Scientist: The target is a four helix bundle protein from Flavobacteriaceae: MPLYLKSIEIFKLCRSLASYTSENKEEPSYDKQSALRDYYADYLISDAVMLTSNVAAAANTNVYRLRLKRSQLIKKVVANILENCDRLERSKLKEVAFLNMLRKETKLFRKQFIEWMNKSTQVSPGK

The starting minibinder is: MNIDGYTKEEIKEIRKEDIKVLEEEKAIFEKKYEKSKGKDPERAKQNKFIIDRLQKAIDELKSLL

Predicted complex (target, then binder):
């Protein structure tokens, strides 16, 4: 179950990032950049939750239509994670190395997901 | 369909731990929601959305056990 385990690793990275951004809350003065960073980091949590649950659901069904539906959601979630990494960088998150690690793991997940989809493709009518 | 290297029993235990972590995360966002409610409507809306997603994910994973 390496795809599911990778999605859990991505979730843990997103939790760590969100925890880091919230630890600056003792600067409660209105700082628009800090507020945007917290906002996007919390959406990373939301995306990572969707990633793990949809991977589990896709792996646990033999019904092709349901697996395809879950796979479409996984693709959208991966794109959202990467976009929110870009938004965090534009909002001046200083831990760029952390963002690059999250991007790297998310892109690796995407590669493994595509390989998993290719292996789990059912028999085509053409063959 | 099983992915290489793990038994169904091992995956089920990993899934139970994942559910536990999601429950903890949900509690965190419930606290964030209460702090933002009445003070920051956009953050309160976001927090509620995330709580709902967490609950949906918890329910989904439980249904797969």

Colleague: Every structure and binding outcome here is a prediction, with no measurement behind it.

Scientist: What is the expected outcome of E25R+E60R relative to the starting design?

Colleague: Binding is likely much impaired. Binder E25, in helix 1, forms a salt bridge with target R15, and binder E60, in helix 2, with target R70. The variant has no reliable docked position, plausibly because both attractions become repulsions.

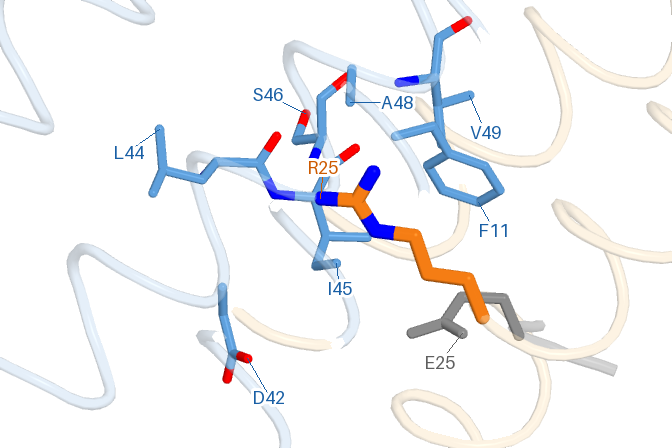
E25R overlaid on the earlier pose near target F11, D42 and I45, with the old side chain gray, the new one orange and target residues blue. These views use one predicted model apiece and draw its polar contacts as dashes; the text follows the consensus of the predictions, so the two can differ.

Scientist: Suppose someone swaps in I3L+Q46I. Is that an upgrade?

Colleague: No, a predicted downgrade. In the binder's opening loop, L3 loses the backbone hydrogen bond and packing that I3 has with target M1. In helix 2, I46 still touches target Y39 and Y43 but cannot make glutamine's hydrogen bond to the Y39 backbone. Either loss could matter.

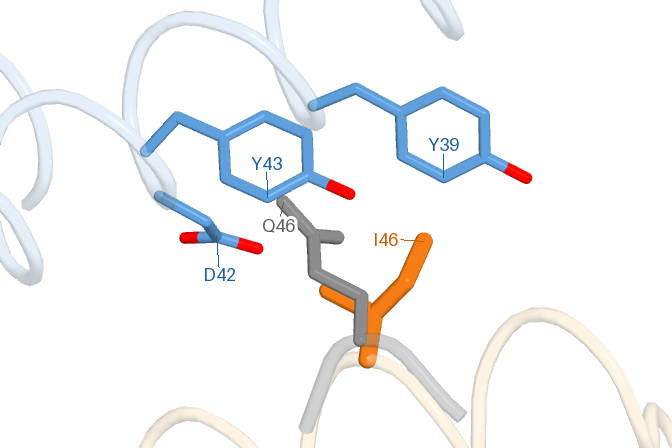
Q46I beside target Y39, D42 and Y43.

Scientist: Does E25S+R53W gain or lose affinity?

Colleague: It is predicted to lose a great deal, and no dependable complex emerges. Serine cannot replace binder E25's salt bridge. Tryptophan gives up the charge with which binder R53, in helix 2, pairs with target D47, so the blame is unclear.

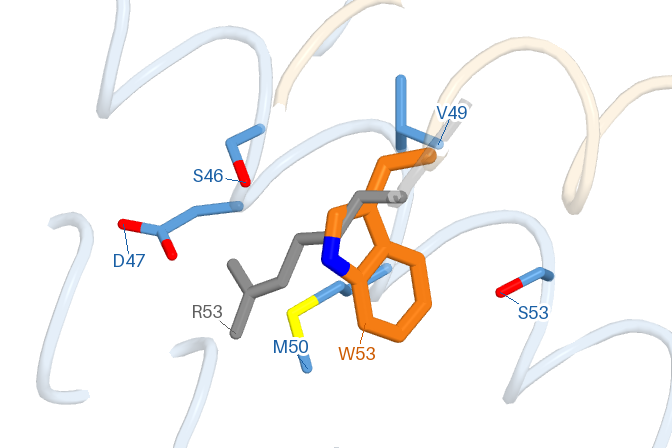
R53W near target S46, D47 and M50.

Scientist: How would binding shift with Q46M+R53K?

Colleague: It would likely weaken. Binder M46 lies against target Y39, D42 and Y43 without the hydrogen bond. Binder K53 keeps contact with target M50 but loses arginine's hydrogen bond to S46 and salt bridge to D47. Keeping a charge need not preserve its contacts.

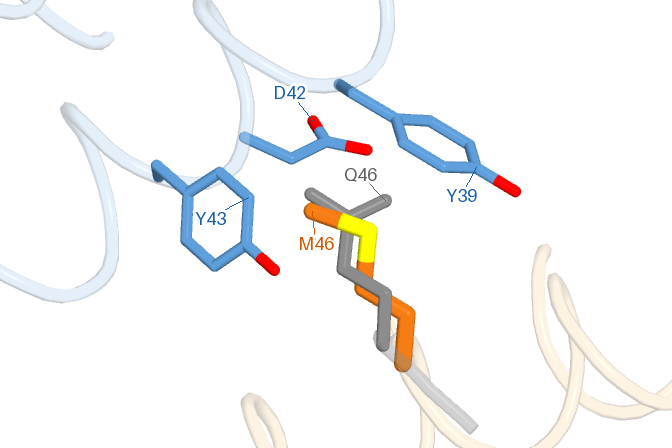
Q46M beside target Y39, D42 and Y43.

Scientist: What is expected of E60R+L64K?

Colleague: Likely much poorer binding, with no trustworthy placement. The binder's acidic partner for target R70 turns positive, and L64, resting against target A56 and N60, becomes charged too. Repulsion and lost nonpolar contact are both plausible causes.

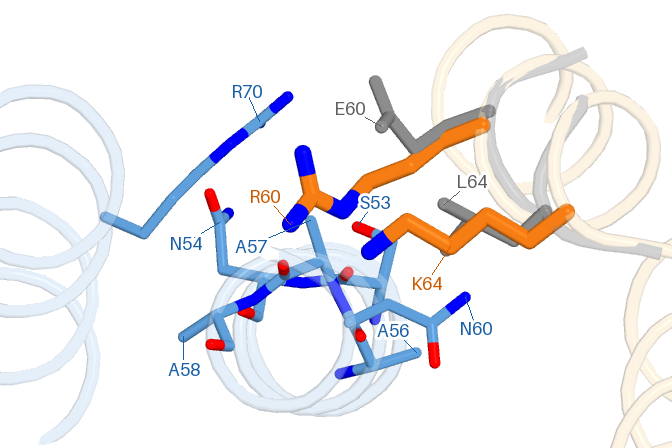
L64K and E60R overlaid on the earlier pose near target A56, N60 and R70.

Scientist: Would F49A be an upgrade?

Colleague: No, more of a wash in the predictions. Binder F49, in helix 2, leans on target Y43, whereas alanine makes no lasting contact. Binder E24 gains a salt bridge with target R15. The ring appears dispensable.

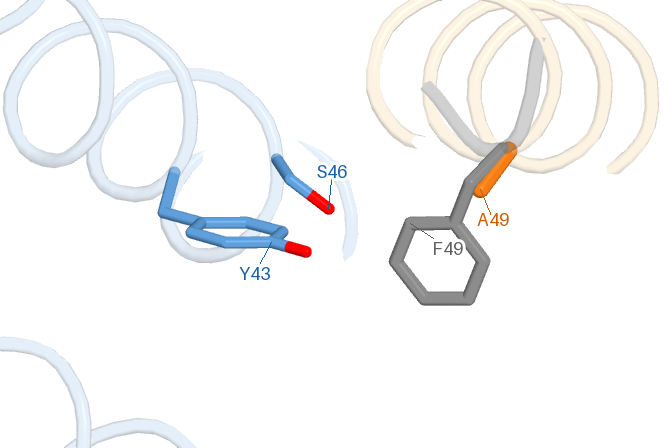
F49A near target Y43 and S46.

Scientist: Does E24P gain or lose affinity?

Colleague: It loses predicted affinity. Binder E24 only grazes target R15, but proline removes a backbone hydrogen-bond donor within helix 1 and may distort it. Binder Y6 and I14 both lose contact with target L5, consistent with a wider disturbance.

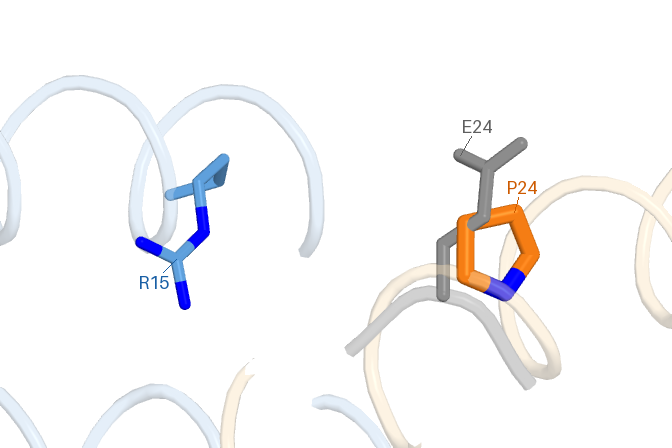
E24P near target R15.

Scientist: How would binding respond to F29L+Q46M?

Colleague: It would probably weaken. Binder F29, in helix 1, covers target D42 and I45, a contact the smaller leucine does not maintain. Binder M46 loses target Y39, and binder K32's salt bridge with target D42 disappears. New contacts elsewhere apparently fail to compensate.

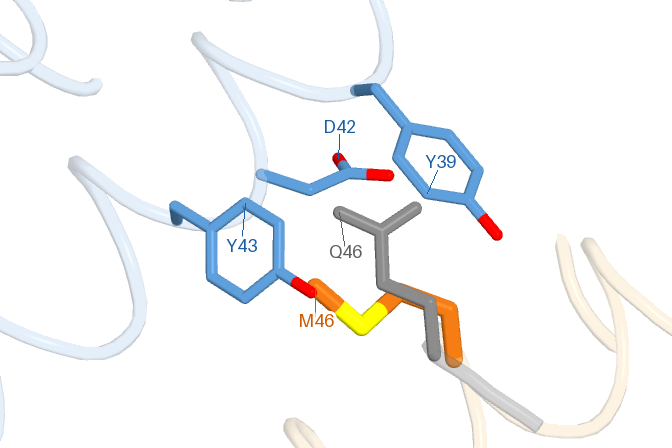
Q46M near target Y39, D42 and Y43.

Scientist: What is the expected outcome of Q46L?

Colleague: Likely comparable to the best design so far. Leucine stays against target Y39 and Y43 without the hydrogen bond, while binder E24 pairs with target R15. That hydrogen bond seems optional, so its loss alone is a poor explanation for the earlier declines.

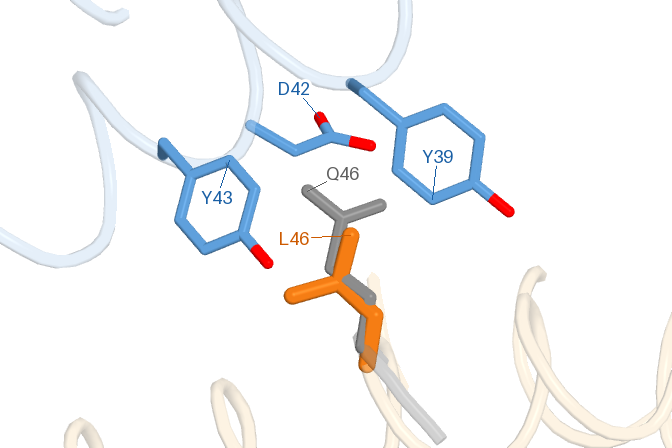
Q46L beside target Y39, D42 and Y43.

Scientist: Suppose someone swaps in E25R alone. Is that an upgrade?

Colleague: No, a large predicted downgrade, with no credible docking. Binder E25 touches target I45 and pairs with target R15, so arginine would put two positive charges together. This edit suffices to explain the first trial, leaving E60R's own effect unresolved.

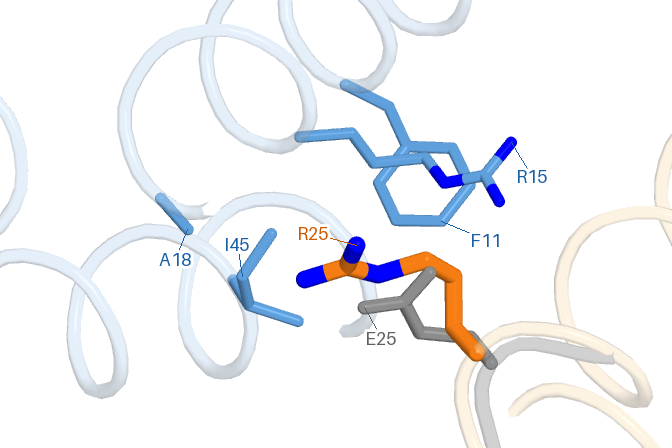
E25R overlaid on the earlier pose near target F11, R15 and I45.

Scientist: Does D4E+K32E gain or lose affinity?

Colleague: It loses heavily in the prediction, which finds no settled arrangement. Binder loop residue D4 merely brushes target M1 and P2, while K32, in helix 1, forms a salt bridge with target D42. Placing an acid opposite that acid is the likelier cause, though it is not isolated.

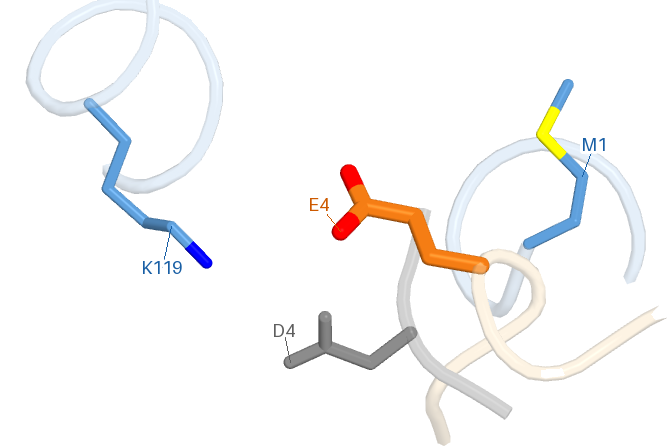
D4E overlaid on the earlier pose near target M1 and K119.

Scientist: How would binding shift if the binder took on R15Y?

Colleague: It would probably strengthen, making this the best design so far. The binder's own R15, in helix 1, only skims target M1, Y4, A56 and N60. Tyrosine settles against Y4 and A56 and hydrogen-bonds to N60. A ring with a polar tip seems to suit this partly nonpolar site.

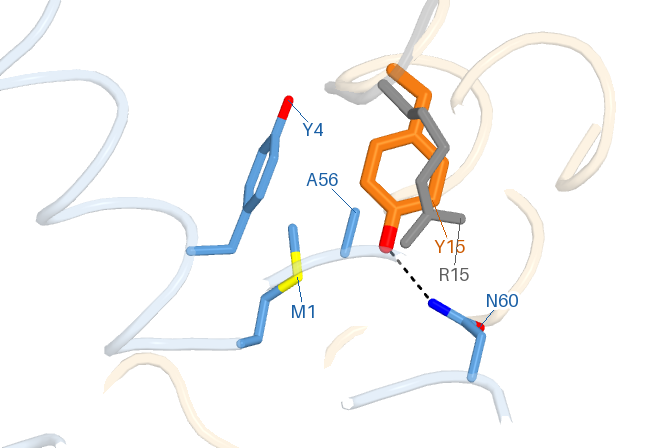
R15Y among target M1, Y4, A56 and N60.

Scientist: With Y15 carried forward, what is expected of Y15K+L61K?

Colleague: Binding is likely impaired. Binder K15 hardly reaches target Y4 and loses A56 and N60, while binder I11 and I14 lose target M1. In helix 2, K61 gains a hydrogen bond to target T52, where leucine had only faint contacts with Y4 and A56. That apparently cannot make up for the ring.

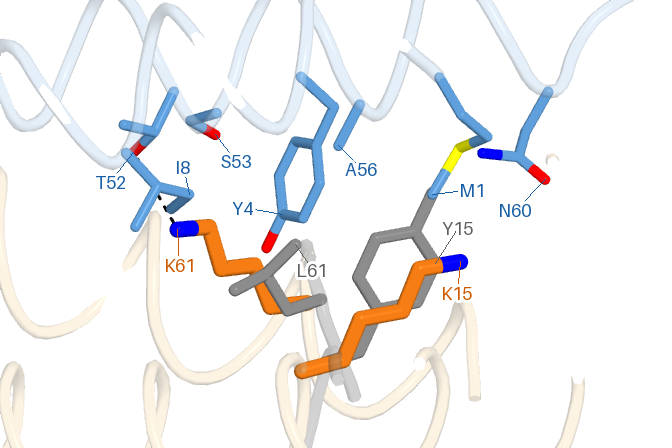
L61K and Y15K near target Y4, T52, A56 and N60.

Scientist: Would I3L+Q46V be an upgrade?

Colleague: No, a predicted wash. Binder V46 retains contact with target Y39 and Y43 without the hydrogen bond. In this background binder I3 is only just in touch with target M1, so L3 may have little to lose.

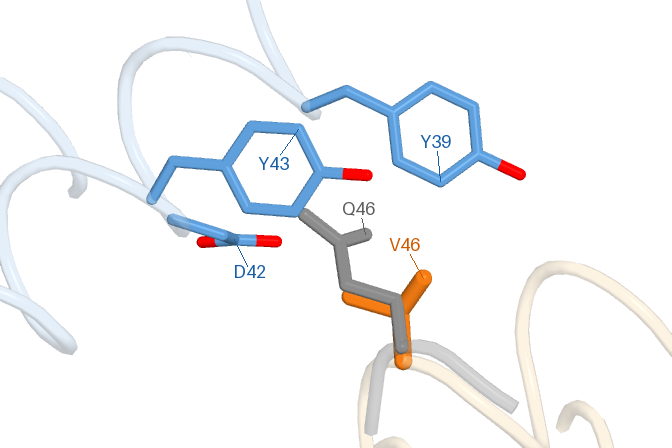
Q46V beside target Y39, D42 and Y43.

Scientist: Does Q46V+F49A gain or lose affinity?

Colleague: Neither; predicted affinity is about the same. Binder V46 still meets both target tyrosines, A49 leaves target Y43, and binder R53's salt bridge to target D47 goes. This patch appears tolerant of smaller side chains.

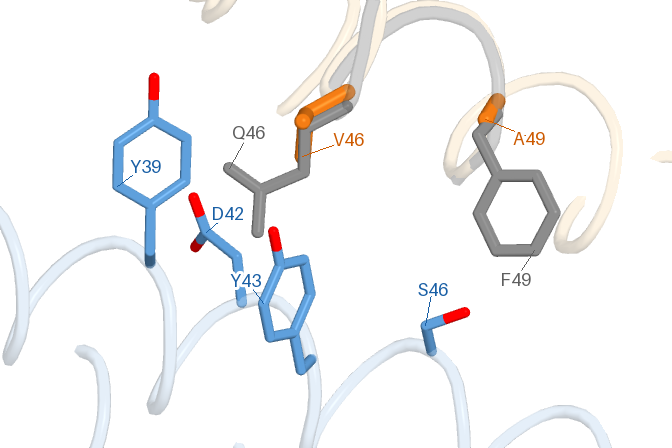
Q46V and F49A near target Y39, Y43 and S46.

Scientist: How would binding change with I3F+R53F?

Colleague: It would likely weaken. Binder F3, like isoleucine, scarcely meets target M1. Binder F53 keeps target M50 but loses the polar links to S46 and D47, and binder I50 loses target S46. The ring may fit poorly, though the edits are not separated.

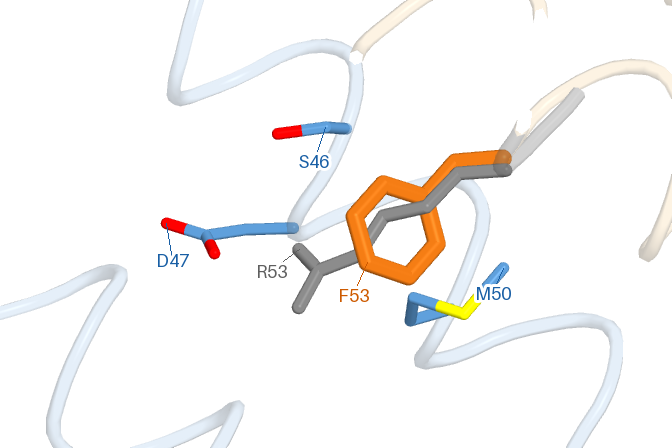
R53F near target S46, D47 and M50.

Scientist: What is the expected outcome of F49M+L54I?

Colleague: Likely improved, so it becomes the best design so far. In helix 2, M49 still touches target Y43 and I54 still touches target V49. Binder L22 regains V49, while binder R53 loses target D47. The nonpolar fit may be better, but the contacts do not clearly explain the gain or credit either edit.

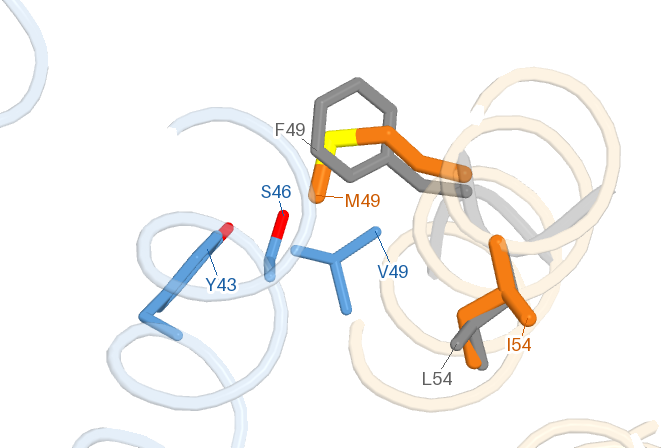
F49M and L54I near target Y43, S46 and V49.

Scientist: Suppose someone adds D18G+R53I to that design. Is that an upgrade?

Colleague: Yes, a predicted upgrade, and the new best design so far. Binder I53 trades arginine's hydrogen bond to target S46 for contact with V49 as well as M50. In helix 1, G18 gives up aspartate's hydrogen bond to target Y4 and contact with I8, while binder I14 gains Y4 and Y15 gains M1. Closer nonpolar packing may outweigh the lost bonds, though neither edit is tested alone.

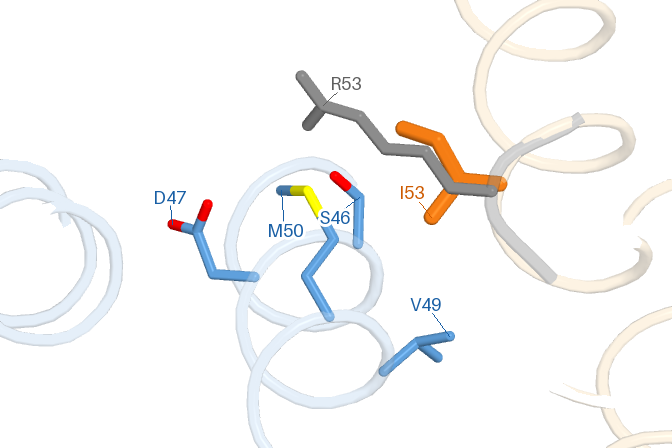
R53I near target S46, V49 and M50.

Scientist: With those kept, does Y15P+I50L gain or lose affinity?

Colleague: It is predicted to lose a lot. Binder P15 retains only a trace of contact with target Y4, losing M1, A56 and N60, and may bend helix 1. In helix 2, L50 touches target D42 and S46 as isoleucine does. Proline is the likelier cause, though not isolated.

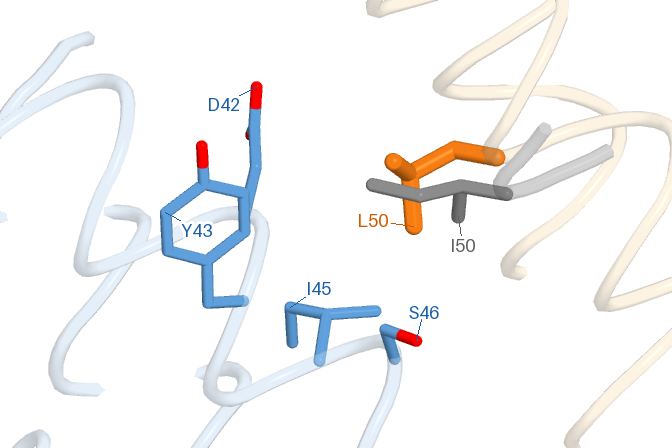
I50L near target D42, I45 and S46.

Scientist: Which design is best overall?

Colleague: The one carrying R15Y+D18G+F49M+R53I+L54I, predicted to bind far better than the start: MNIDGYTKEEIKEIYKEGIKVLEEEKAIFEKKYEKSKGKDPERAKQNKMIIDIIQKAIDELKSLL

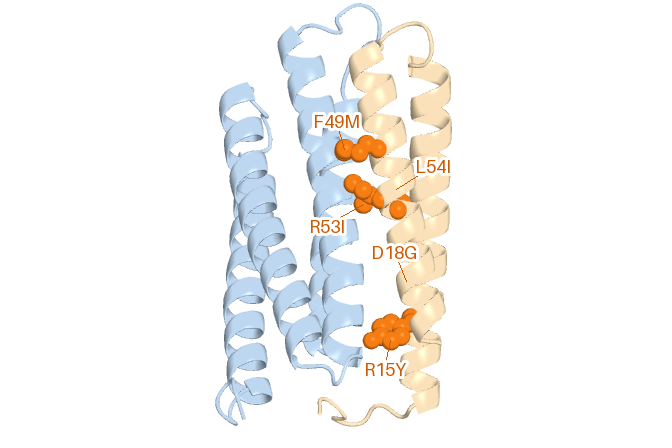
The final complex, with the target pale blue, the binder pale orange and side chains that differ from the start as orange spheres.

Scientist: What does this target want from a binder?

Colleague: The predictions favor tyrosine at binder position 15, against target M1, Y4 and A56 and hydrogen-bonded to N60. They also favor complementary charges: binder E25 for target R15, binder K32 and R43 for target D42, and binder E60 for target R70. Of these, only E25 is tested alone.

Nonpolar side chains carry much of the rest: binder I11 and I14 at target M1, F29 at target I45, L22, I53 and I54 around target V49, and L64 at target A56. The gains with M49 and I54, and with G18 and I53, are supported only as pairs. Binder position 46 tolerates leucine or valine, and 49 tolerates alanine.

The predictions argue against reversing the paired charges, putting proline in helix 1 or replacing Y15 with lysine, and, less certainly, against aromatic rings at binder position 53.